# Shaping a minibinder against a PqqD family protein

The surface this binder covers is a stretch of β-strands and neighboring loops on a PqqD family protein from Mucilaginibacter, where aromatic and aliphatic side chains lie among polar and charged ones. The 90-residue minibinder rests against it mainly through its third and fourth helices. All structures and binding effects described here are computed, and none has been measured.

Target sequence: MEPFLLNVGKRTYKVIPSVTNQTTFSVINYSSFYTIARLTEGYWEIVEHRFGDHSIPLQEIGRHIEEHCKLS

Starting binder: SNMSPEEAIRELRRLRREAERGDPEEIFNAVMDLAVENGVIAREFAESFRSRFAGYFELYRGGKISHRQLAILVKVVIDVVIDAAEEKAQ

In silico complex, binder last:
Amino acid sequence: MEPFLLNVGKRTYKVIPSVTNQTTFSVINYSSFYTIARLTEGYWEIVEHRFGDHSIPLQEIGRHIEEHCKLS
Amino acid sequence: SNMSPEEAIRELRRLRREAERGDPEEIFNAVMDLAVENGVIAREFAESFRSRFAGYFELYRGGKISHRQLAILVKVVIDVVIDAAEEKAQ
């Protein structure tokens, strides 16, 4: 459950796993706040766009989360 | 109370050091107020954090997350706000 950092491209994201839902993660940087969810292996969606623009590297971020958390 | 970016960063770092031994909710609110009052983040961005953290404070009050876990989450927000203050200082 502990938050972690991901470096994806030129950006660093702070990732907060959901306390109650193993498929859901908050993804944050200084200018954006997204909630993303894993639909199935390798397929992610934005379930909530709280703040920021729409252009994040969603599937790449999702892949890094899968590696960090050893999801499979 | 307009702080320079450097003053804001210094205060944010002080609040960050206090997060684990203090009251994380009080610290969170102080961080949000400081950030919005000094233009470090937009009010709408702060509202995103307030909405998410309302849920964390409920979990904490219900005993579903520990004080340490809540403090860690608050530190994440403080780090985001520090990053934003550093961007504005450039």

Each candidate makes one replacement in the reference, the leading design at that point, and is compared with it. The starting binder is the first reference.

## 1. What does Leu59 to Phe do in helix 3?

Result: The replacement is predicted to be severely damaging. The binder's Leu59 rests against Val19 in a target loop, but with Phe the calculation cannot settle on a reliable complex. The rigid ring may fit poorly where the branched chain sits. Leu59 stays.

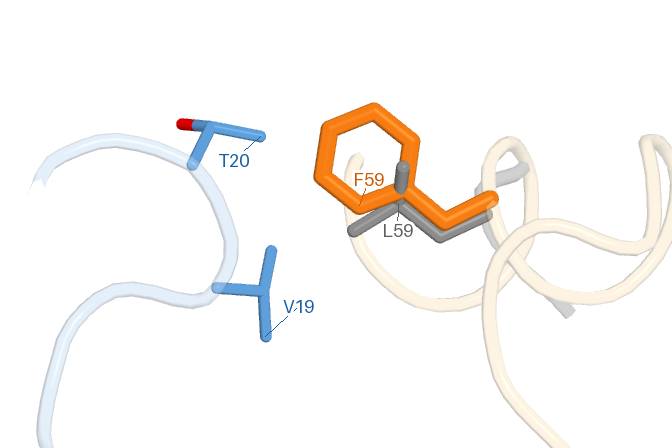
Leu59 to Phe near target Val19 and Thr20, with the old side chain gray, the new one orange and target residues blue. The close-ups each come from a single predicted structure, whose polar contacts are dashed; some don't hold up in repeat predictions, and the text doesn't count them.

## 2. How does Arg68 to Tyr fare in helix 4?

Result: The calculation strongly disfavors it. The binder's Arg68 forms a salt bridge with target Glu2, which an uncharged tyrosine cannot reproduce. The candidate has no dependable binding arrangement to inspect, so the lost charge pairing is only a plausible cause. Arg68 is kept.

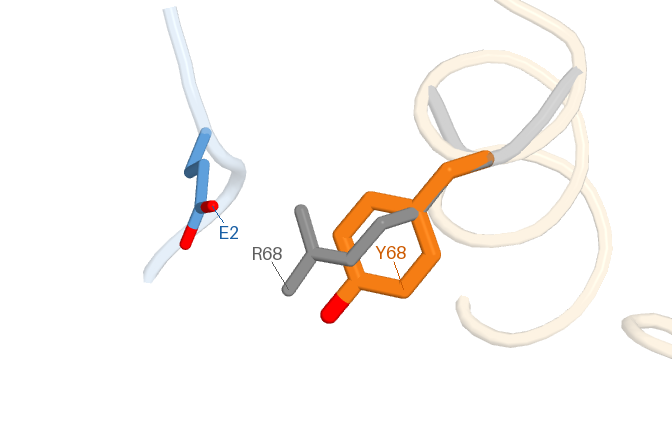
Arg68 to Tyr beside target Glu2, with the candidate laid onto the earlier design's pose.

## 3. What happens with Val76 to Gln in helix 4?

Result: A much weaker binder is expected. Val76 nestles among the target's Pro3, Lys14 and Ile16, and with Gln the binder's placement becomes uncertain. A longer side chain ending in a polar amide probably suits this largely hydrocarbon setting poorly. The reference is unchanged.

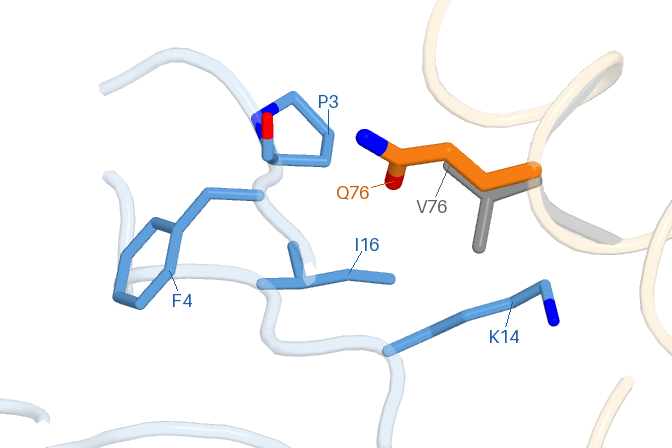
Val76 to Gln, laid onto the earlier design's pose, with target Pro3, Phe4, Lys14 and Ile16.

## 4. What is the effect of Phe49 to Leu in helix 3?

Result: The modelled interface improves. Phe49 touches the target's Ile28 and Phe33, whereas Leu keeps only Phe33. Elsewhere, the binder's Asp83 meets target Tyr30, and its Phe45 leaves target Ser31 and Ser32. The smaller hydrophobic side chain may let the helices settle more comfortably. This candidate becomes the reference.

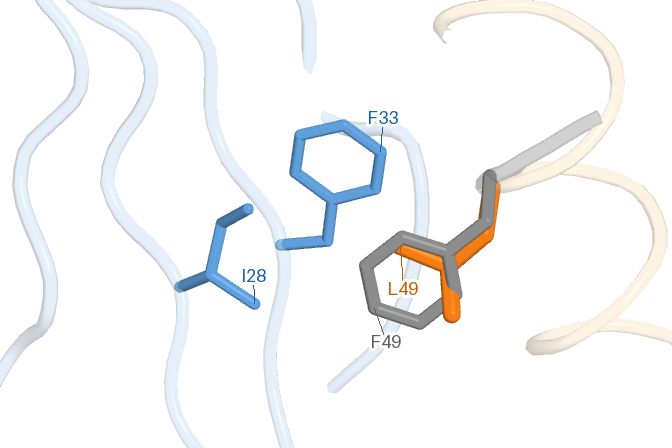
Phe49 to Leu with target Ile28 and Phe33.

## 5. How does Ser48 to Ala play out in helix 3?

Result: The change is predicted to be beneficial. Ser48 lies against the target's Phe33 and Arg50, while Ala contacts Phe33 alone. A methyl group is a natural partner for an aromatic ring, and alanine favors a helix more than serine does; either could account for the gain. Ala48 joins Leu49 in the reference.

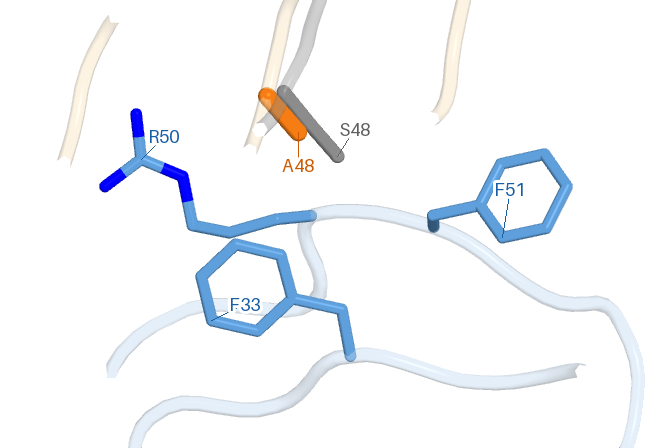
Ser48 to Ala with target Phe33, Arg50 and Phe51.

## 6. What comes of Arg52 to Leu in helix 3?

Result: This candidate is expected to be a stronger binder. In the reference, Arg52 hydrogen-bonds to the target's Ser26 and Thr35 and leans on Phe33, but it also brings a positive charge close to target Arg50. Leu retains just the Phe33 contact, and the binder's Ser51 loses its hydrogen bond to Arg50.

Removing the repulsion while keeping a nonpolar surface against the ring seems to outweigh the lost hydrogen bonds. The reference now carries Ala48, Leu49 and Leu52.

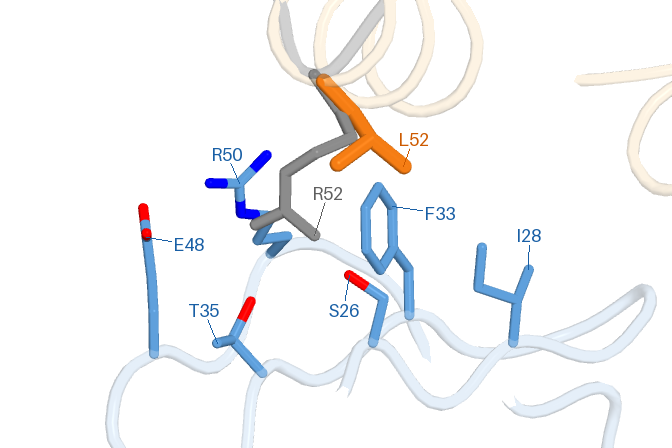
Arg52 to Leu with target Ser26, Ile28, Phe33, Thr35, Glu48 and Arg50.

## 7. What does Ala42 to Phe do in a binder loop?

Result: The modelled interface deteriorates. Both side chains touch the target's Phe51, so the added ring finds no new partner. The contacts do not explain the decline, though the loop may accommodate the bulk poorly. Ala42 remains.

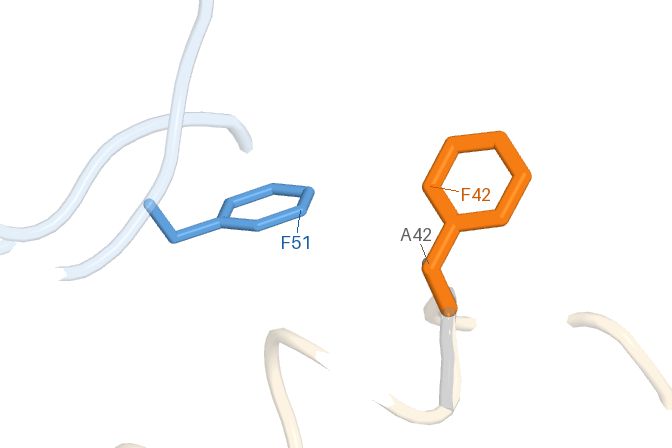
Ala42 to Phe beside target Phe51.

## 8. How does Asp79 to Glu fare in helix 4?

Result: The replacement is predicted to be neutral. Asp79 only grazes the target's Lys14, and the longer Glu reaches far enough to lie against it, though without a salt bridge. Meanwhile, the binder's Val76 loses touch with target Ile16. These shifts may offset each other, and the reference keeps Asp79.

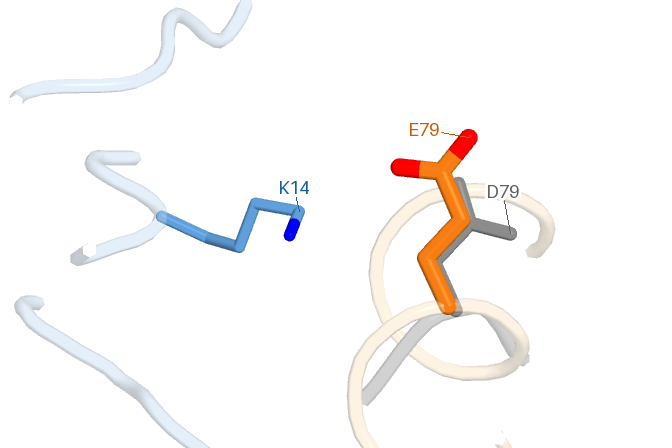
Asp79 to Glu beside target Lys14.

## 9. What follows from Ala84 to Asp in helix 4?

Result: The predicted effect is highly deleterious. Ala84 sits just at the edge of the target's Tyr30, and with Asp no trustworthy complex emerges. Aspartate is a poor helix former and would add negative charge near the binder's own Asp83 and Glu87, so the trouble may lie partly within the binder. Ala84 is retained.

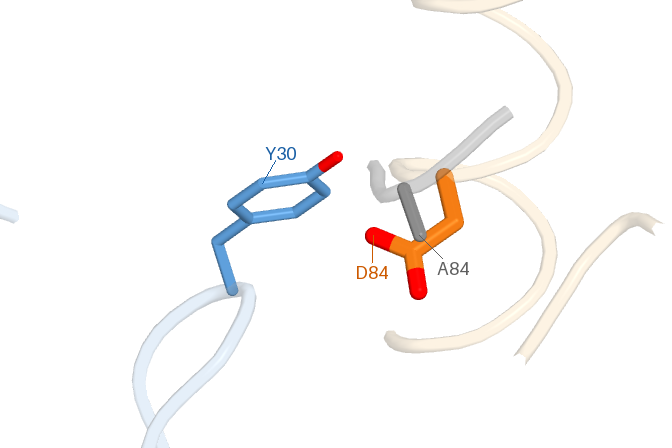
Ala84 to Asp near target Tyr30.

## 10. What happens with Leu49 to Tyr in helix 3?

Result: The calculation favors the reference by a wide margin. Like Leu, Tyr touches the target's Phe33, and it adds contact with Phe51 and a hydrogen bond to the backbone of Asn29.

Its neighbors rearrange, however. The binder's Ala42 and Glu44 lose target Phe51, and its Phe45 loses target Ile28. In exchange, binder Ala48 meets Phe51 and binder Ser51 regains its bond to target Arg50. The large ring apparently makes its contacts at the expense of the surrounding fit, so Leu49 stays.

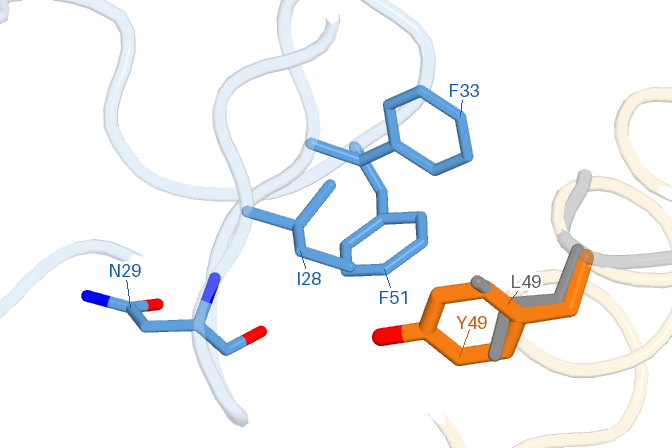
Leu49 to Tyr with target Ile28, Asn29, Phe33 and Phe51.

## 11. What does Leu49 to Phe do alongside Ala48 and Leu52?

Result: Restoring the starting residue in helix 3 is expected to give a far weaker binder. Phe reaches target Ile28 as well as Phe33, but the binder's Phe45 trades Ile28 for target Ser32, and its Asp83 loses target Tyr30. The hydrogen bond from binder Ser51 to target Arg50 returns.

Both aromatic residues at position 49 separate Phe45 from Ile28 in this background, which suggests that the ring crowds its neighbor. Leu49 is kept.

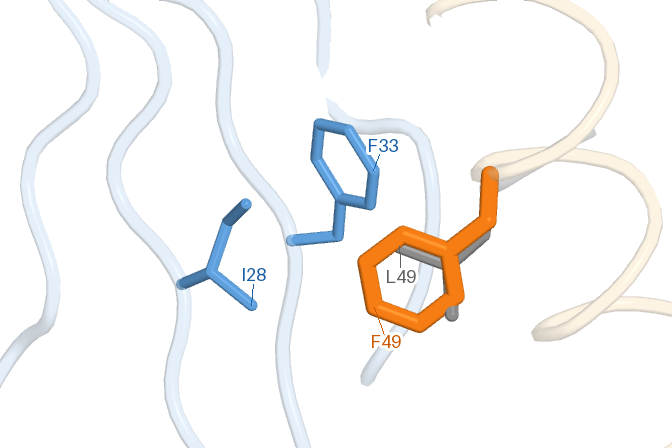
Leu49 to Phe with target Ile28 and Phe33.

## 12. How does Glu87 to Leu play out in helix 4?

Result: It is disfavored by the calculation. Either side chain rests against the target's Tyr30, but with Leu the binder's Asp83 no longer does. Near the end of the helix, and probably close to solvent, a polar side chain may be the better match. Glu87 stays in the reference.

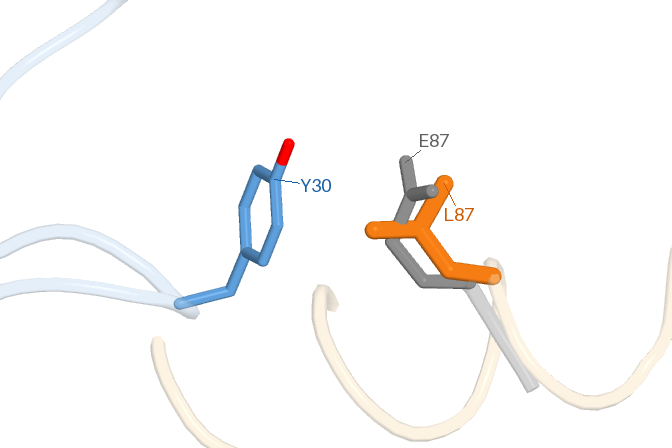
Glu87 to Leu beside target Tyr30.

## 13. What is the effect of Ala48 to Trp in helix 3?

Result: The prediction is for heavy damage. Ala48 sits against the target's Phe33, and with Trp in its place the calculation finds no convincing way to dock the binder. A spot that suits a methyl group probably lacks room for an indole. Ala48 remains.

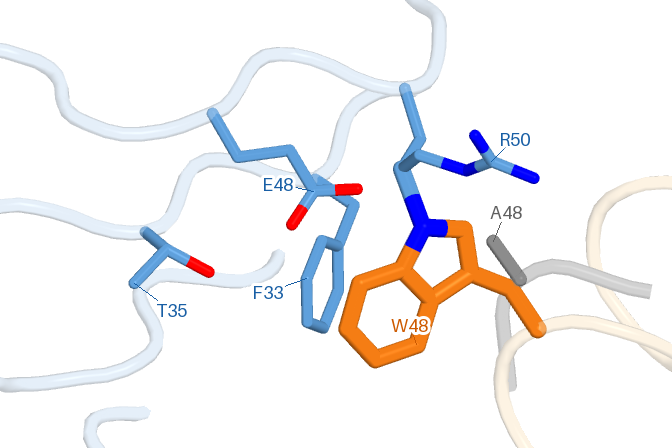
Ala48 to Trp with target Phe33, Thr35, Glu48 and Arg50.

## 14. What comes of Leu49 to Val in helix 3?

Result: The modelled interface deteriorates sharply. Val still touches the target's Phe33, but contacts shift along helix 4. The binder's Leu73 loses target Pro3, and its Asp83 loses target Tyr30, which instead contacts binder Val80 and hydrogen-bonds to binder Glu87.

Valine is shorter than leucine and less comfortable in a helix. Together with the aromatic candidates, this suggests that position 49 needs a particular size and shape. Leu49 is retained.

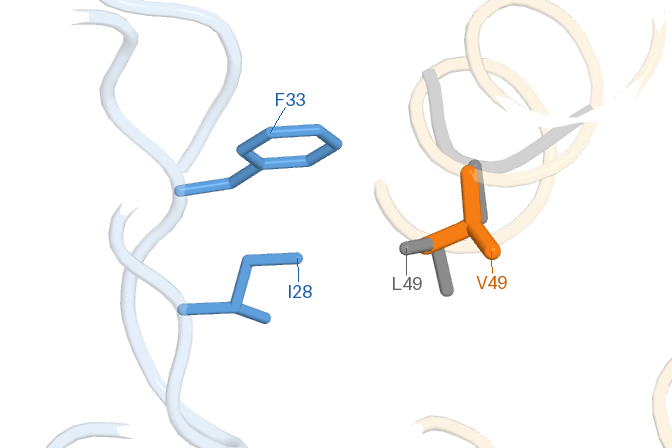
Leu49 to Val with target Ile28 and Phe33.

## 15. How does Leu73 to Phe fare in helix 4?

Result: The replacement is predicted to be tolerated, with no clear gain. Phe keeps leucine's contacts with the target's Pro3 and Ile16 and extends to Val19. The binder's Leu59 also picks up target Thr20, and its Asp79 picks up target Lys14. There seems to be room for a ring here, but the added contacts bring no predicted advantage, and Leu73 stays.

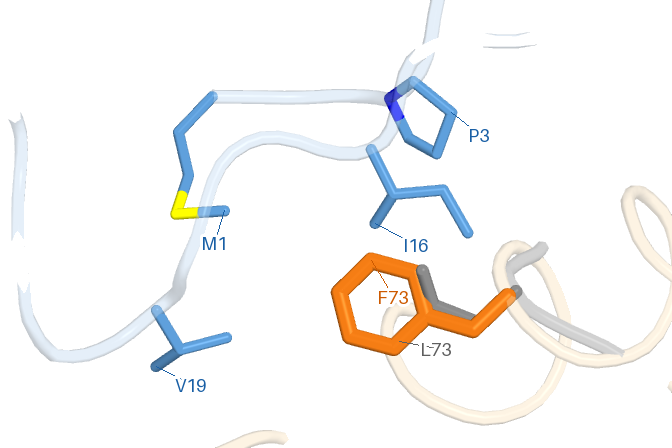
Leu73 to Phe with target Met1, Pro3, Ile16 and Val19.

## 16. What does Ile65 to Leu do in a binder loop?

Result: Predicted binding is essentially unchanged. Ile65 lies against the target's Val19, which Leu only brushes. The binder's Ser51 regains its hydrogen bond to target Arg50, while its Val76 loses target Ile16. This loop position appears to accept either isomer, and the reference keeps Ile65.

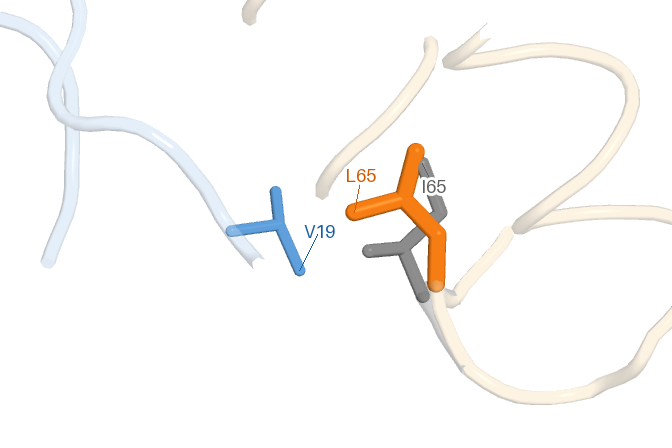
Ile65 to Leu beside target Val19.

## 17. What happens with Ala48 to Leu in helix 3?

Result: A much weaker binder is expected. Alanine's contact with the target's Phe33 gives way to a complex too uncertain to interpret. Leucine is nonpolar and forms helices readily, so size is the likely problem, as with tryptophan. Ala48 is kept.

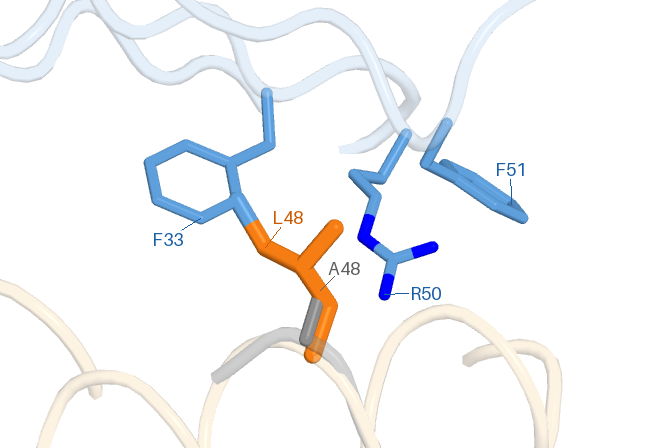
Ala48 to Leu with target Phe33, Arg50 and Phe51.

## 18. What follows from Tyr56 to Met in helix 3?

Result: The change is predicted to be deleterious. Tyr56 skims the target's Ile16, Val19 and Ser26, whereas Met comes near only Ile16. The binder's Val76 also loses its contact with Ile16. Although the ring touches the target lightly, it may fill space and support its neighbors better than a flexible chain does. Tyr56 remains.

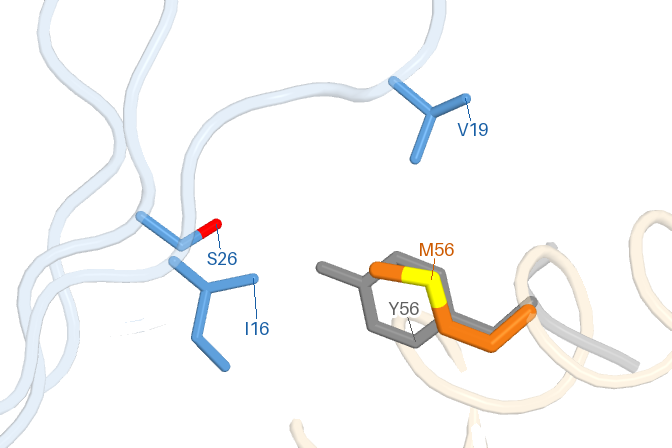
Tyr56 to Met with target Ile16, Val19 and Ser26.

## The final design

The best design overall is the sixth candidate, which combines Phe49 to Leu, Ser48 to Ala and Arg52 to Leu. Its interface is modelled with confidence, and it is predicted to bind far better than the starting binder.

Final binder: SNMSPEEAIRELRRLRREAERGDPEEIFNAVMDLAVENGVIAREFAEALRSLFAGYFELYRGGKISHRQLAILVKVVIDVVIDAAEEKAQ

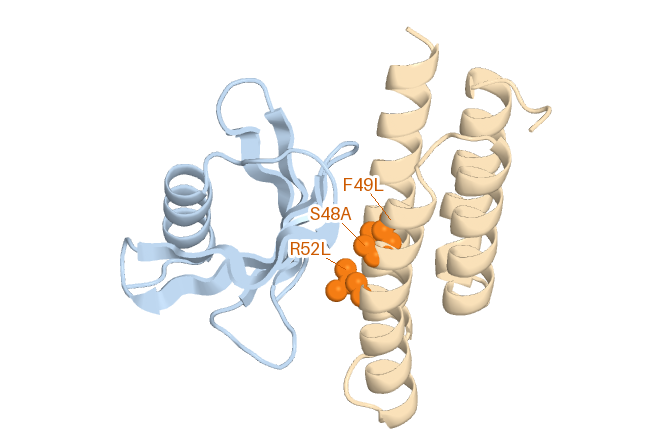
The whole final complex, with the target pale blue, the binder pale orange and the side chains that differ from the start as orange spheres.

## What this target wants from a binder

The predictions favor a closely fitted, nonpolar face on helix 3 around the target's Phe33. That means a small alanine at binder position 48, leucine at 49, and an uncharged leucine at 52, near target Arg50. The binder's Phe45, never varied here, spans target Ile28, Tyr30, Phe33 and Phe51, while its Ala42 and Glu44 flank Phe51.

Along helix 4, the modelled interface rests on hydrophobic residues at 72, 73, 76 and 80, covering the target's Pro3, Lys14, Ile16 and Ile28. Binder Leu59 and Ile65 cover target Val19, with Tyr56 preferred to methionine nearby. Charged residues line the edges: binder Asp83 pairs with target Lys14, Glu87 lies against target Tyr30, and Arg68, which pairs with target Glu2 in the starting model, is worth keeping. Phe73, Leu65 and Glu79 are each predicted to be tolerated in the binder.

The calculations argue against bulk at binder position 48, aromatic rings or valine at 49, phenylalanine at 42 or 59, and arginine at 52. They also disfavor tyrosine at 68, glutamine at 76, aspartate at 84 and leucine at 87. On this surface, a good fit appears to matter more than extra contacts or hydrogen bonds.